Design review of a minibinder against a Christiangramia ferredoxin subunit

Target, the nitrite reductase/ring-hydroxylating ferredoxin subunit from Christiangramia: MNYGISLNKCKKFNLLEQLYYFRLNTIYMKKLLSLLTVYVLLTACSGSDDSFNNNPNLADLNFRFQVNLSLPEYNNLQFPGNAYATYNYGVKGVVIYNINNDQYVAFELSDPNHPPRSCSAMTLNGVIATCNCDDNSYNVITGQLSEGEGEYGMKPYRVEKSGNMLQVFN

Starting binder, 64 residues: MEEALRALIKLDRFYKKKLAEAKEKTKGDDSEEAKAAIKDGKELIDQIEDHMHGLIKVMNAQNQ

Predicted structure:
């Protein structure tokens, strides 16, 4: 009985079907985005003044989330000198650093000196956030560029602590 | 416009997750179908991020 061969054929067929659906979905989305671009260009006629007074790579997005320091995922944030990164908020993510258990700082993980890309969602190693597009590095204690070149520091966010809960927001 | 940017950010996260899943499922698979699927996913993410950047610039100009 070729049971093992039949099972492998079913797994391969399911994989091919998943890839086909994935490709169809991406093709439709590419077309929708292209149409959206044309629509925006055709309707972008008012309110456009060319003055930029902020970082062109980052936006002010309203968000608020809570961190429960009692949870195992955040346990290290209870200790001064530790940082924690999440990629579910902000433009590309948020890093939180514990100064002294009363004061915390938070910064945007999208490289402020790079257009937002997959590679510009900075990765955290200790207290250094590194952009994988151009190897710029930032100290997450201060948000300052520590290696590389650029005109901007990391965008700060607010952190408020109440008991074992942090409120992180823009 | 802020809501449009939030939607693009959600799409960016969604397709990055789907691309990571596709890469894992096709690990070691050199077929043309697997390569094409990965390429399509990367190109879509690039387009989403282009739109995010363009929208950020427009939003920052309007905040003047």
């Amino acid at each position: 009985m070729n049971y093992g061969i039949s099972l492998n054929k079913c797994k391969k067929f399911n994989l091919l079907e998943q890839l086909y659906y994935f490709r169809l979905n991406t093709i439709y989305m590419k077309k929708l985005l292209s149409l959206l671009t044309v629509y925006v260009l055709l309707t972008a006629c008012s309110g456009s003044d060319d003055s930029f007074n902020n970082n062109p790579n980052l936006a002010d997005l309203n968000f608020r989330f809570q961190v429960n320091l009692s949870l195992p995922e955040y346990n290290n944030l209870q200790f001064p000198g530790n940082a924690y990164a999440t990629y579910n908020y902000g433009v590309k993510g948020v890093v939180i650093y514990n100064i002294n258990n009363d004061q915390y700082v938070a910064f945007e993980l999208s490289d402020p000196n790079h257009p937002p890309r997959s590679c510009s969602a900075m990765t955290l190693n200790g207290v250094i956030a590194t952009c994988n597009c151009d190897d710029n590095s930032y100290n997450v204690i201060t948000g300052q560029l520590s290696e590389g070149e650029g005109e901007y520091g990391m965008k700060p966010y607010r952190v408020e602590k109440s008991g074992n809960m942090l409120q992180v927001f823009n | 416009m802020e809501e449009a940017l939030r939607a693009l950010i959600k799409l960016d996260r969604f397709y990055k997750k789907k691309l990571a899943e596709a890469k894992e499922k096709t690990k070691g698979d050199d077929s043309e179908e697997a390569k094409a699927a990965i390429k399509d996913g990367k190109e879509l993410i690039d387009q989403i991020e282009d739109h995010m950047h363009g929208l950020i610039k427009v939003m920052n100009a309007q905040n003047q």

The site had two parts. A helical stretch of the target, from L15 to T37, presented nonpolar L19, F22, M29 and L33 alongside basic R23 and K30. Target loops supplied the rest, at residues 50–62, 87–92 and 115–117, together with neighbouring S118. The binder laid two helices across this surface.

All structures and effects described here came from computational prediction, and none was confirmed by experiment. Each round made one or two swaps in the template, meaning the best binder so far, and was compared with it.

Round 1. With A22L in helix 1 and H51Q in helix 2, the modelled interface improved. Binder A22 had lacked a steady contact, whereas leucine reached target L19 and F22. Glutamine at 51 kept the histidine's contacts, lying against target L33 and hydrogen bonding to its backbone and to T37. The added nonpolar packing at 22 seems the likelier cause, though neither swap was tested alone. Both entered the template.

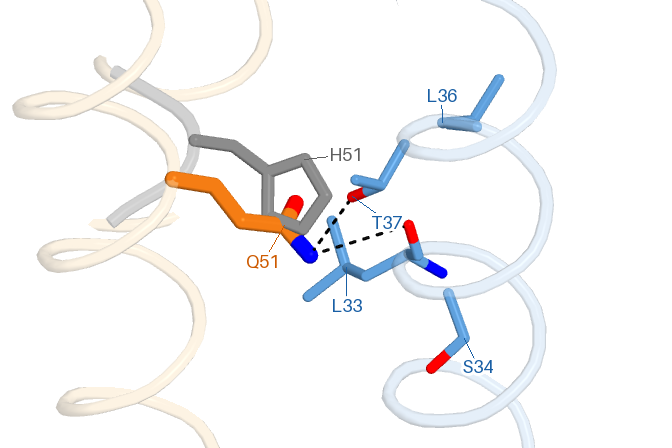
Binder swap H51Q beside target L33, S34, L36 and T37, with the old side chain gray, the new one orange and target residues blue. Throughout, dashed lines are the polar contacts of just the one model drawn; the text counts only contacts that most of the models share.

Round 2. The helix 2 swaps E33I and L44E were predicted to weaken binding greatly. Binder E33 had only grazed target L16 and L19, but L44 had nestled against target T26, M29 and K30. The variant could not be placed with confidence. Putting a charge into that largely nonpolar contact was probably costly, although E33I may have contributed.

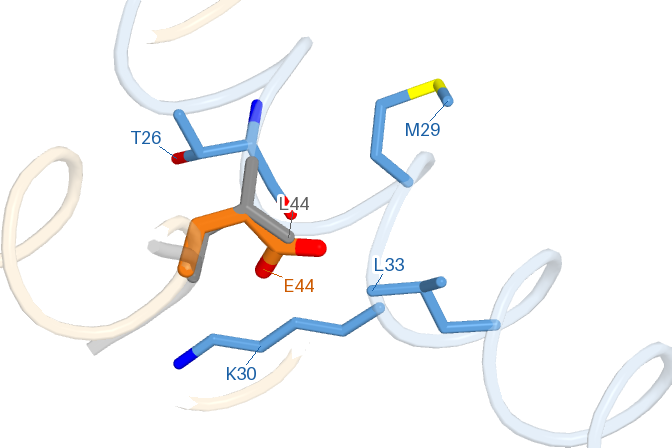
Binder swap L44E among target T26, M29, K30 and L33.

Round 3. Combining R13Q in helix 1 with G41M in helix 2 ranked far worse. Binder R13 had hydrogen bonded to the target backbone from Y87 to G90, while G41 had lightly touched target F22 and T26. No reliable binding arrangement emerged. Glutamine may have been too short for the loop, and methionine may have crowded a space that suited glycine.

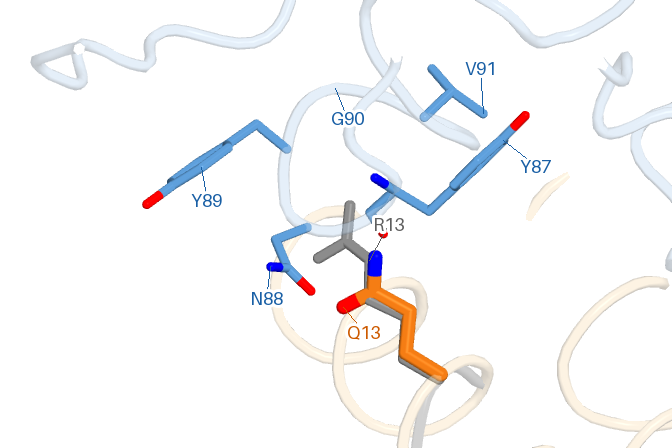
Binder swap R13Q, overlaid on the earlier design's pose, with target Y87 through V91.

Round 4. L44F and H53M, both in helix 2, were predicted to be harmful. Binder L44 had fitted against target T26, M29 and K30. Binder H53 had hydrogen bonded to target N57 and the P56 backbone while resting on P115 and P116. The new pose was uncertain, leaving two plausible causes: phenylalanine needs more room, and methionine cannot reproduce histidine's hydrogen bonds.

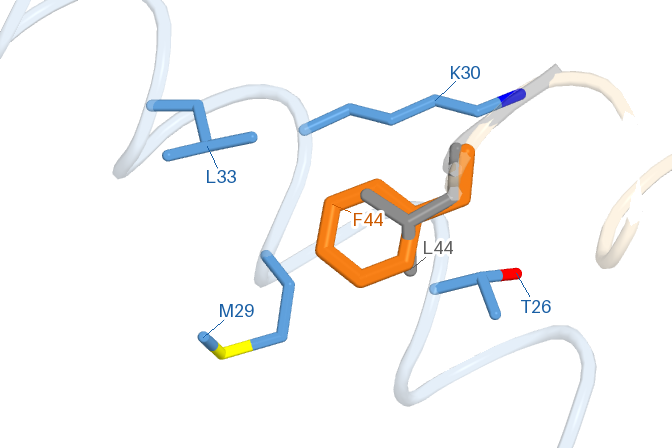
Binder swap L44F with target T26, M29, K30 and L33.

Round 5. After Q47W in helix 2, the modelled interface deteriorated. The glutamine had hydrogen bonded to target S34 and the K30 backbone. Tryptophan lay against target K30, L33 and S34 without either bond, and binder D40 lost its salt bridge to target K30. Extra packing apparently did not repay the lost polar contacts.

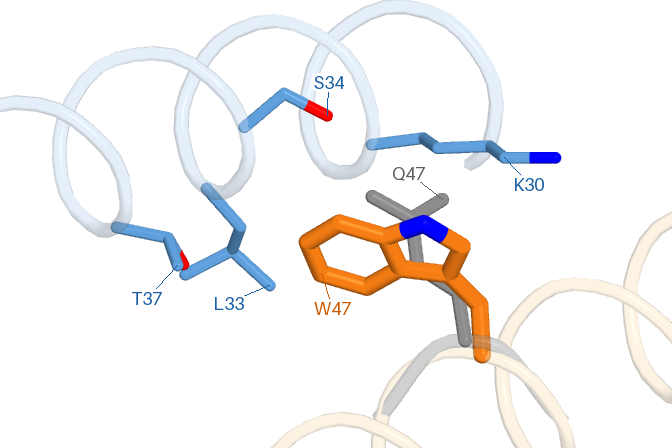
Binder swap Q47W near target K30, L33, S34 and T37.

Round 6. A variant carrying F14M and Y15V in helix 1 was predicted to bind much more weakly. Binder F14 had no consistent partner, but Y15 had covered target N25 and M29 and hydrogen bonded to N25. The variant found no dependable pose. Valine lacks tyrosine's reach and hydroxyl, making Y15V the stronger suspect, though F14M could have disturbed the binder itself.

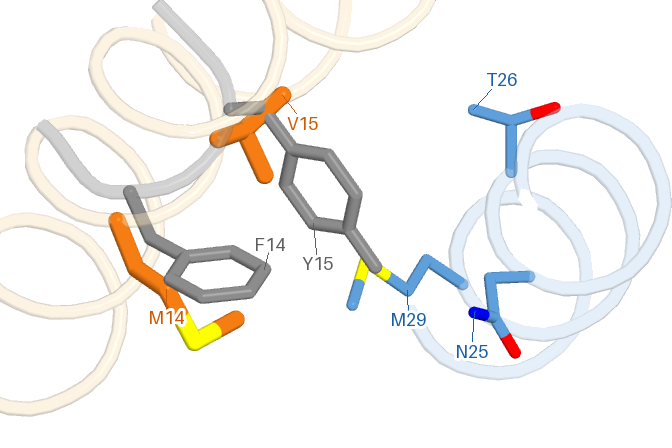
Binder swaps Y15V and F14M with target N25, T26 and M29.

Round 7. Q51M in helix 2 left the ranking about the same. Methionine gave up the hydrogen bonds to target T37 and the L33 backbone, kept the packing against L33 and reached L36. Nonpolar contact seems to have compensated for polar contact here. The template retained Q51.

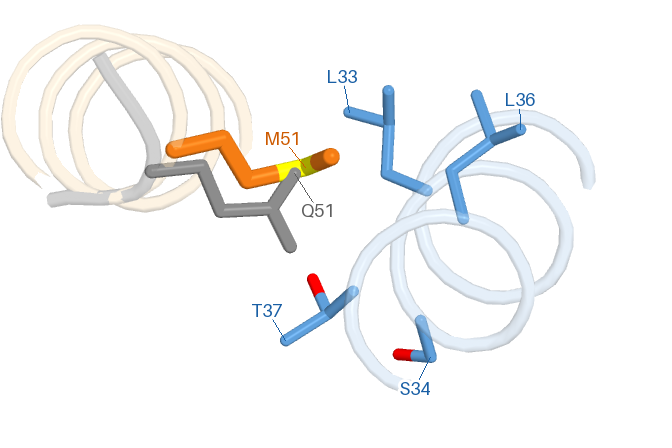
Binder swap Q51M beside target L33, S34, L36 and T37.

Round 8. Together, A37D and E49Q in helix 2 were predicted to be very harmful. Binder A37 had touched target R23, while E49 had formed a salt bridge with target K92, lain against R117 and hydrogen bonded to S118. The variant's placement was unresolved. Removing a negative charge between two basic target residues is a reasonable explanation, but E49Q was never tried alone.

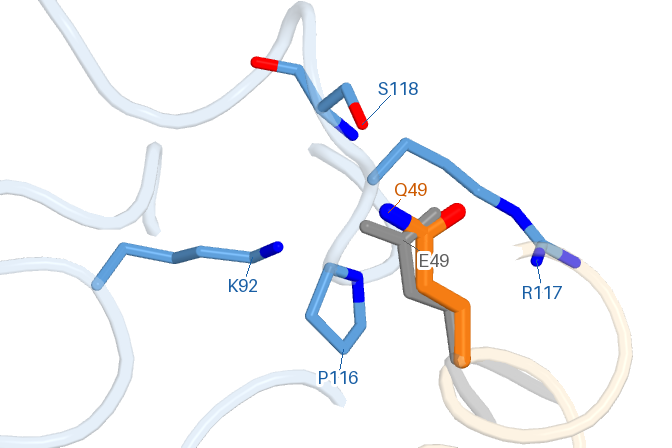
Binder swap E49Q, overlaid on the earlier design's pose, with target K92, P116, R117 and S118.

Round 9. K16E in helix 1 was predicted to strengthen binding greatly. The lysine had held a positive charge close to target K92. Glutamate reversed that charge and kept a hydrogen bond to target S118. Nearby, binder E49 gained a salt bridge with target R117 and lost a hydrogen bond to S118. Relief of repulsion in this basic patch probably explains the gain, and E16 joined the template.

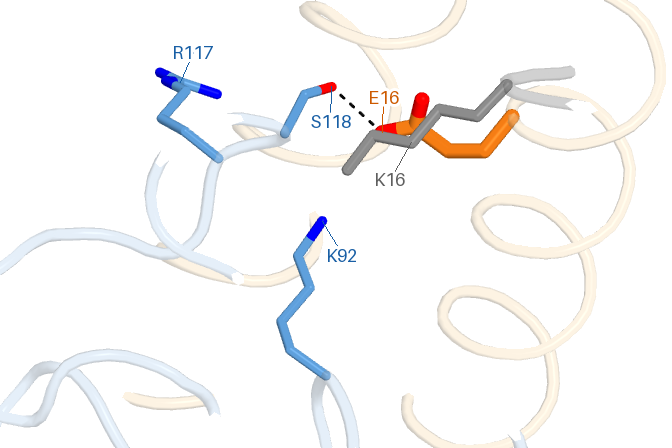
Binder swap K16E near target K92, R117 and S118.

Round 10. The helix 1 pair D12A and R13Q ranked worse. Alanine removed the salt bridge from binder D12 to target K92. Binder R13 had lain against target N88 and Y89 and bonded to the backbone from N88 to G90, whereas glutamine bonded only to the Y87 backbone. Either loss could account for the decline.

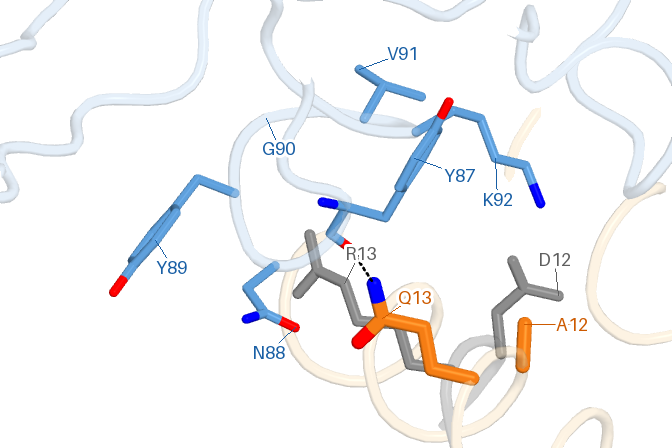
Binder swaps R13Q and D12A with target Y87 through K92.

Round 11. With R6Q in helix 1 and V58A in helix 2, the design was predicted to bind more tightly. Glutamine kept the arginine's hydrogen bond to the target N62 backbone and added packing against target L61, as did binder E2. Binder position 58 had no steady target contact before or after. A closer fit around target L61 may have helped, though an indirect effect of V58A cannot be excluded. Both swaps were carried forward.

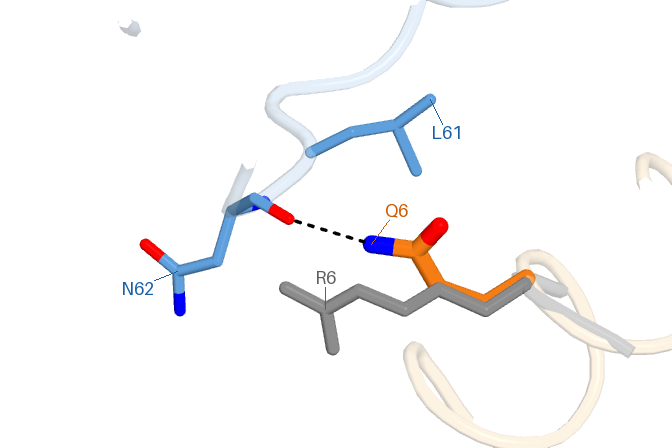
Binder swap R6Q beside target L61 and N62.

Round 12. E2H, near the start of helix 1, was predicted to weaken binding. Glutamate had rested on target L61 and hydrogen bonded to the N62 backbone. Histidine bonded to the target D60 backbone instead, and binder Q6 also lost its packing against L61. This again suggests that covering target L61 mattered.

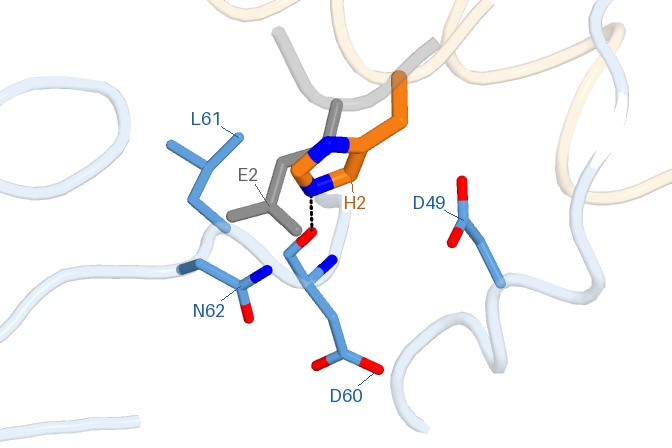
Binder swap E2H with target D49, D60, L61 and N62.

Round 13. A37D and D40Y in helix 2 were predicted to be harmless as a pair, with no clear gain. Binder D40 had formed salt bridges with target R23 and K30, whereas tyrosine merely brushed target T26. The new D37, however, paired with target R23 and touched L19, so one acid may have stood in for another. Tolerance of A37D here also points toward E49Q as the difficulty in round 8. Neither swap was kept.

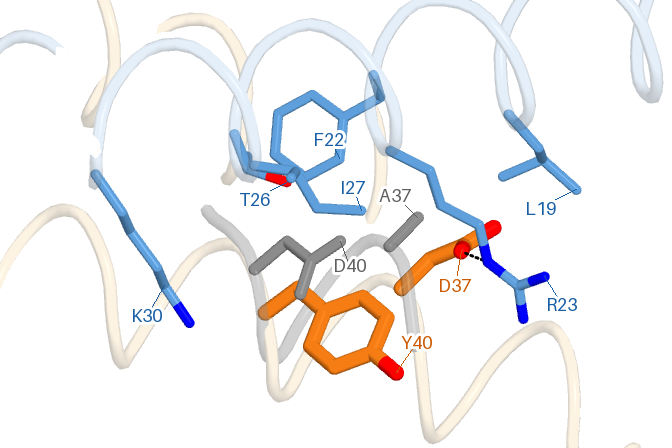
Binder swaps A37D and D40Y with target L19, F22, R23, T26, I27 and K30.

Round 14. Q51I in helix 2 made little difference to predicted binding. Isoleucine sat against target L33 and T37 without the glutamine's hydrogen bonds, much as methionine had substituted packing for them. A salt bridge that the template now showed between binder E16 and target K92 also disappeared, at no evident net cost. Q51 stayed.

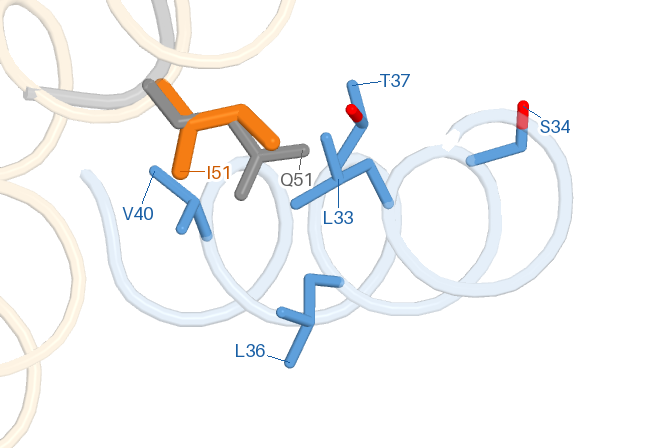
Binder swap Q51I near target L33, S34, L36, T37 and V40.

Round 15. When L11I accompanied R13Q in helix 1, the modelled interface deteriorated. Isoleucine, which branches nearer the backbone, lost the leucine's contact with target M29. Glutamine again bonded only to the target Y87 backbone, giving up the arginine's hold on N88, Y89 and G90. The two effects could not be separated.

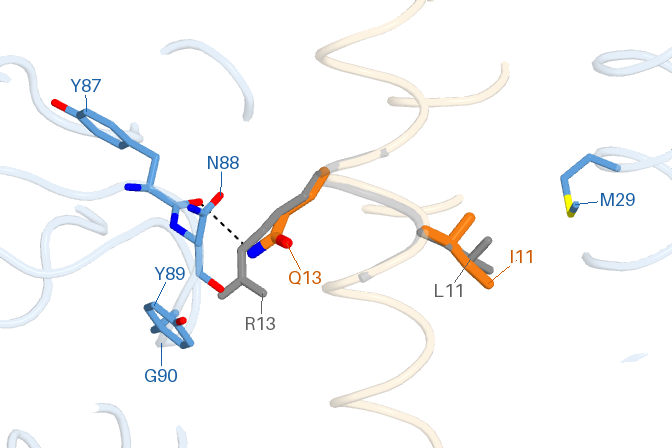
Binder swaps R13Q and L11I with target M29 and Y87 through G90.

Round 16. The helix 2 variant with D40Q and K57N was predicted to bind more weakly. Neutral glutamine replaced the salt bridges to target R23 and K30 with hydrogen bonds to target R23 and T26. Asparagine at 57 scarcely reached target P56, where the lysine had rested. Unlike in round 13, no new acid took over at target R23, which may explain the result, although K57N could share responsibility.

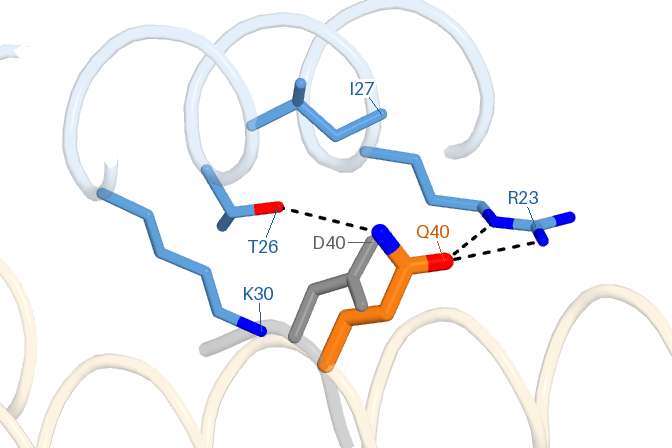
Binder swap D40Q beside target R23, T26, I27 and K30.

Round 17. D40E in helix 2 ranked about level with the template. The longer acid kept the salt bridge with target R23 and also lay against that residue. It lost the salt bridge to target K30, though its backbone still hydrogen bonded there. Together with rounds 13 and 16, this suggests that target R23 was the more important charge partner. The template kept D40.

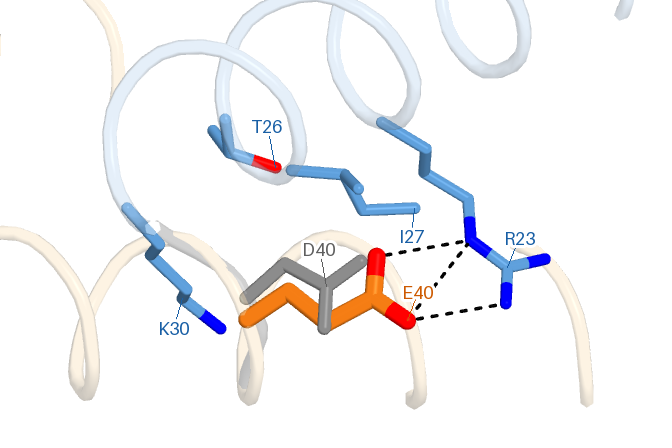
Binder swap D40E beside target R23, T26, I27 and K30.

Round 18. R13S in helix 1 was predicted to be harmful. Serine made only glancing contact with target Y87, losing the arginine's packing against N88 and Y89 and its hydrogen bonds to the N88 and G90 backbone. This swap isolated position 13 and agreed with every round containing R13Q. The loop appears to reward arginine's length and multiple hydrogen bond donors.

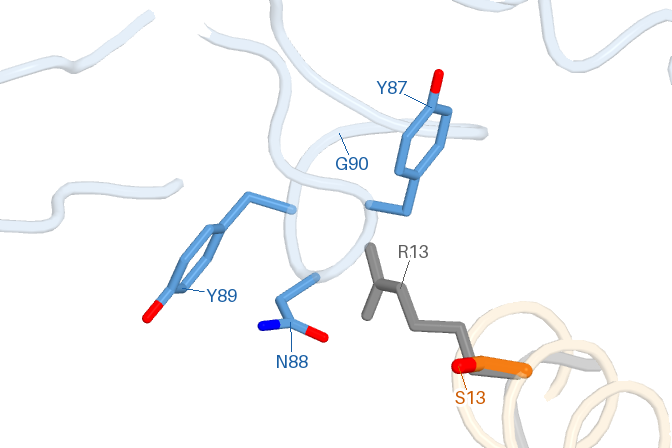
Binder swap R13S with target Y87, N88, Y89 and G90.

The best design overall was the template from round 11, carrying R6Q, K16E, A22L, H51Q and V58A. It ranked far better than the start, and its interface was predicted with confidence.

Final binder: MEEALQALIKLDRFYEKKLAELKEKTKGDDSEEAKAAIKDGKELIDQIEDQMHGLIKAMNAQNQ

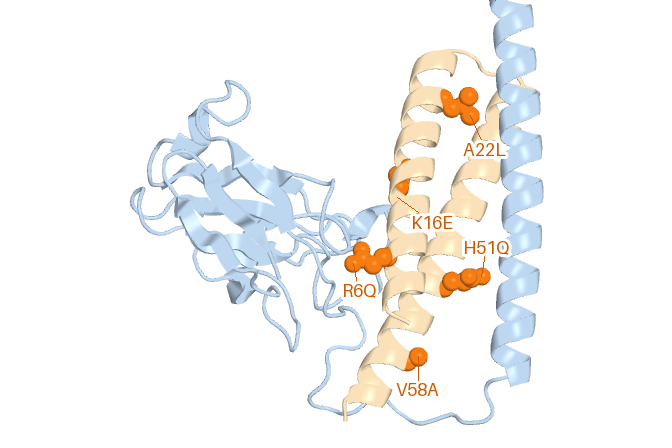
The whole final complex, with the target pale blue, the binder pale orange and side chains that differ from the start as orange spheres.

The predictions favor acidic side chains facing target K92 and R117, supplied here by binder D12, E16, E49 and D50. The clearest evidence was at position 16, where replacing lysine with glutamate alone gave a large predicted gain. They also favor an acid within reach of target R23, whether aspartate or glutamate at binder position 40 or, apparently, aspartate at 37.

Elsewhere, the predictions favor arginine at binder position 13 for the target N88–G90 loop, glutamine at 47 for hydrogen bonds to the target helix, and binder E2 and Q6 around target L61. Nonpolar contact came from binder L22 against target L19 and F22, and from binder L11, Y15 and L44 around target M29. These nonpolar contacts, like binder Q6 and H53, look worth keeping, though the evidence came from paired swaps. Binder position 51 was permissive, with glutamine, methionine and isoleucine ranking alike.

The predictions argue against a positive charge beside target K92, a shorter side chain at binder position 13, tryptophan at 47 and histidine at 2. More tentatively, they disfavor neutralizing binder E49, shrinking Y15, enlarging G41, or putting a charge or an aromatic ring in place of L44.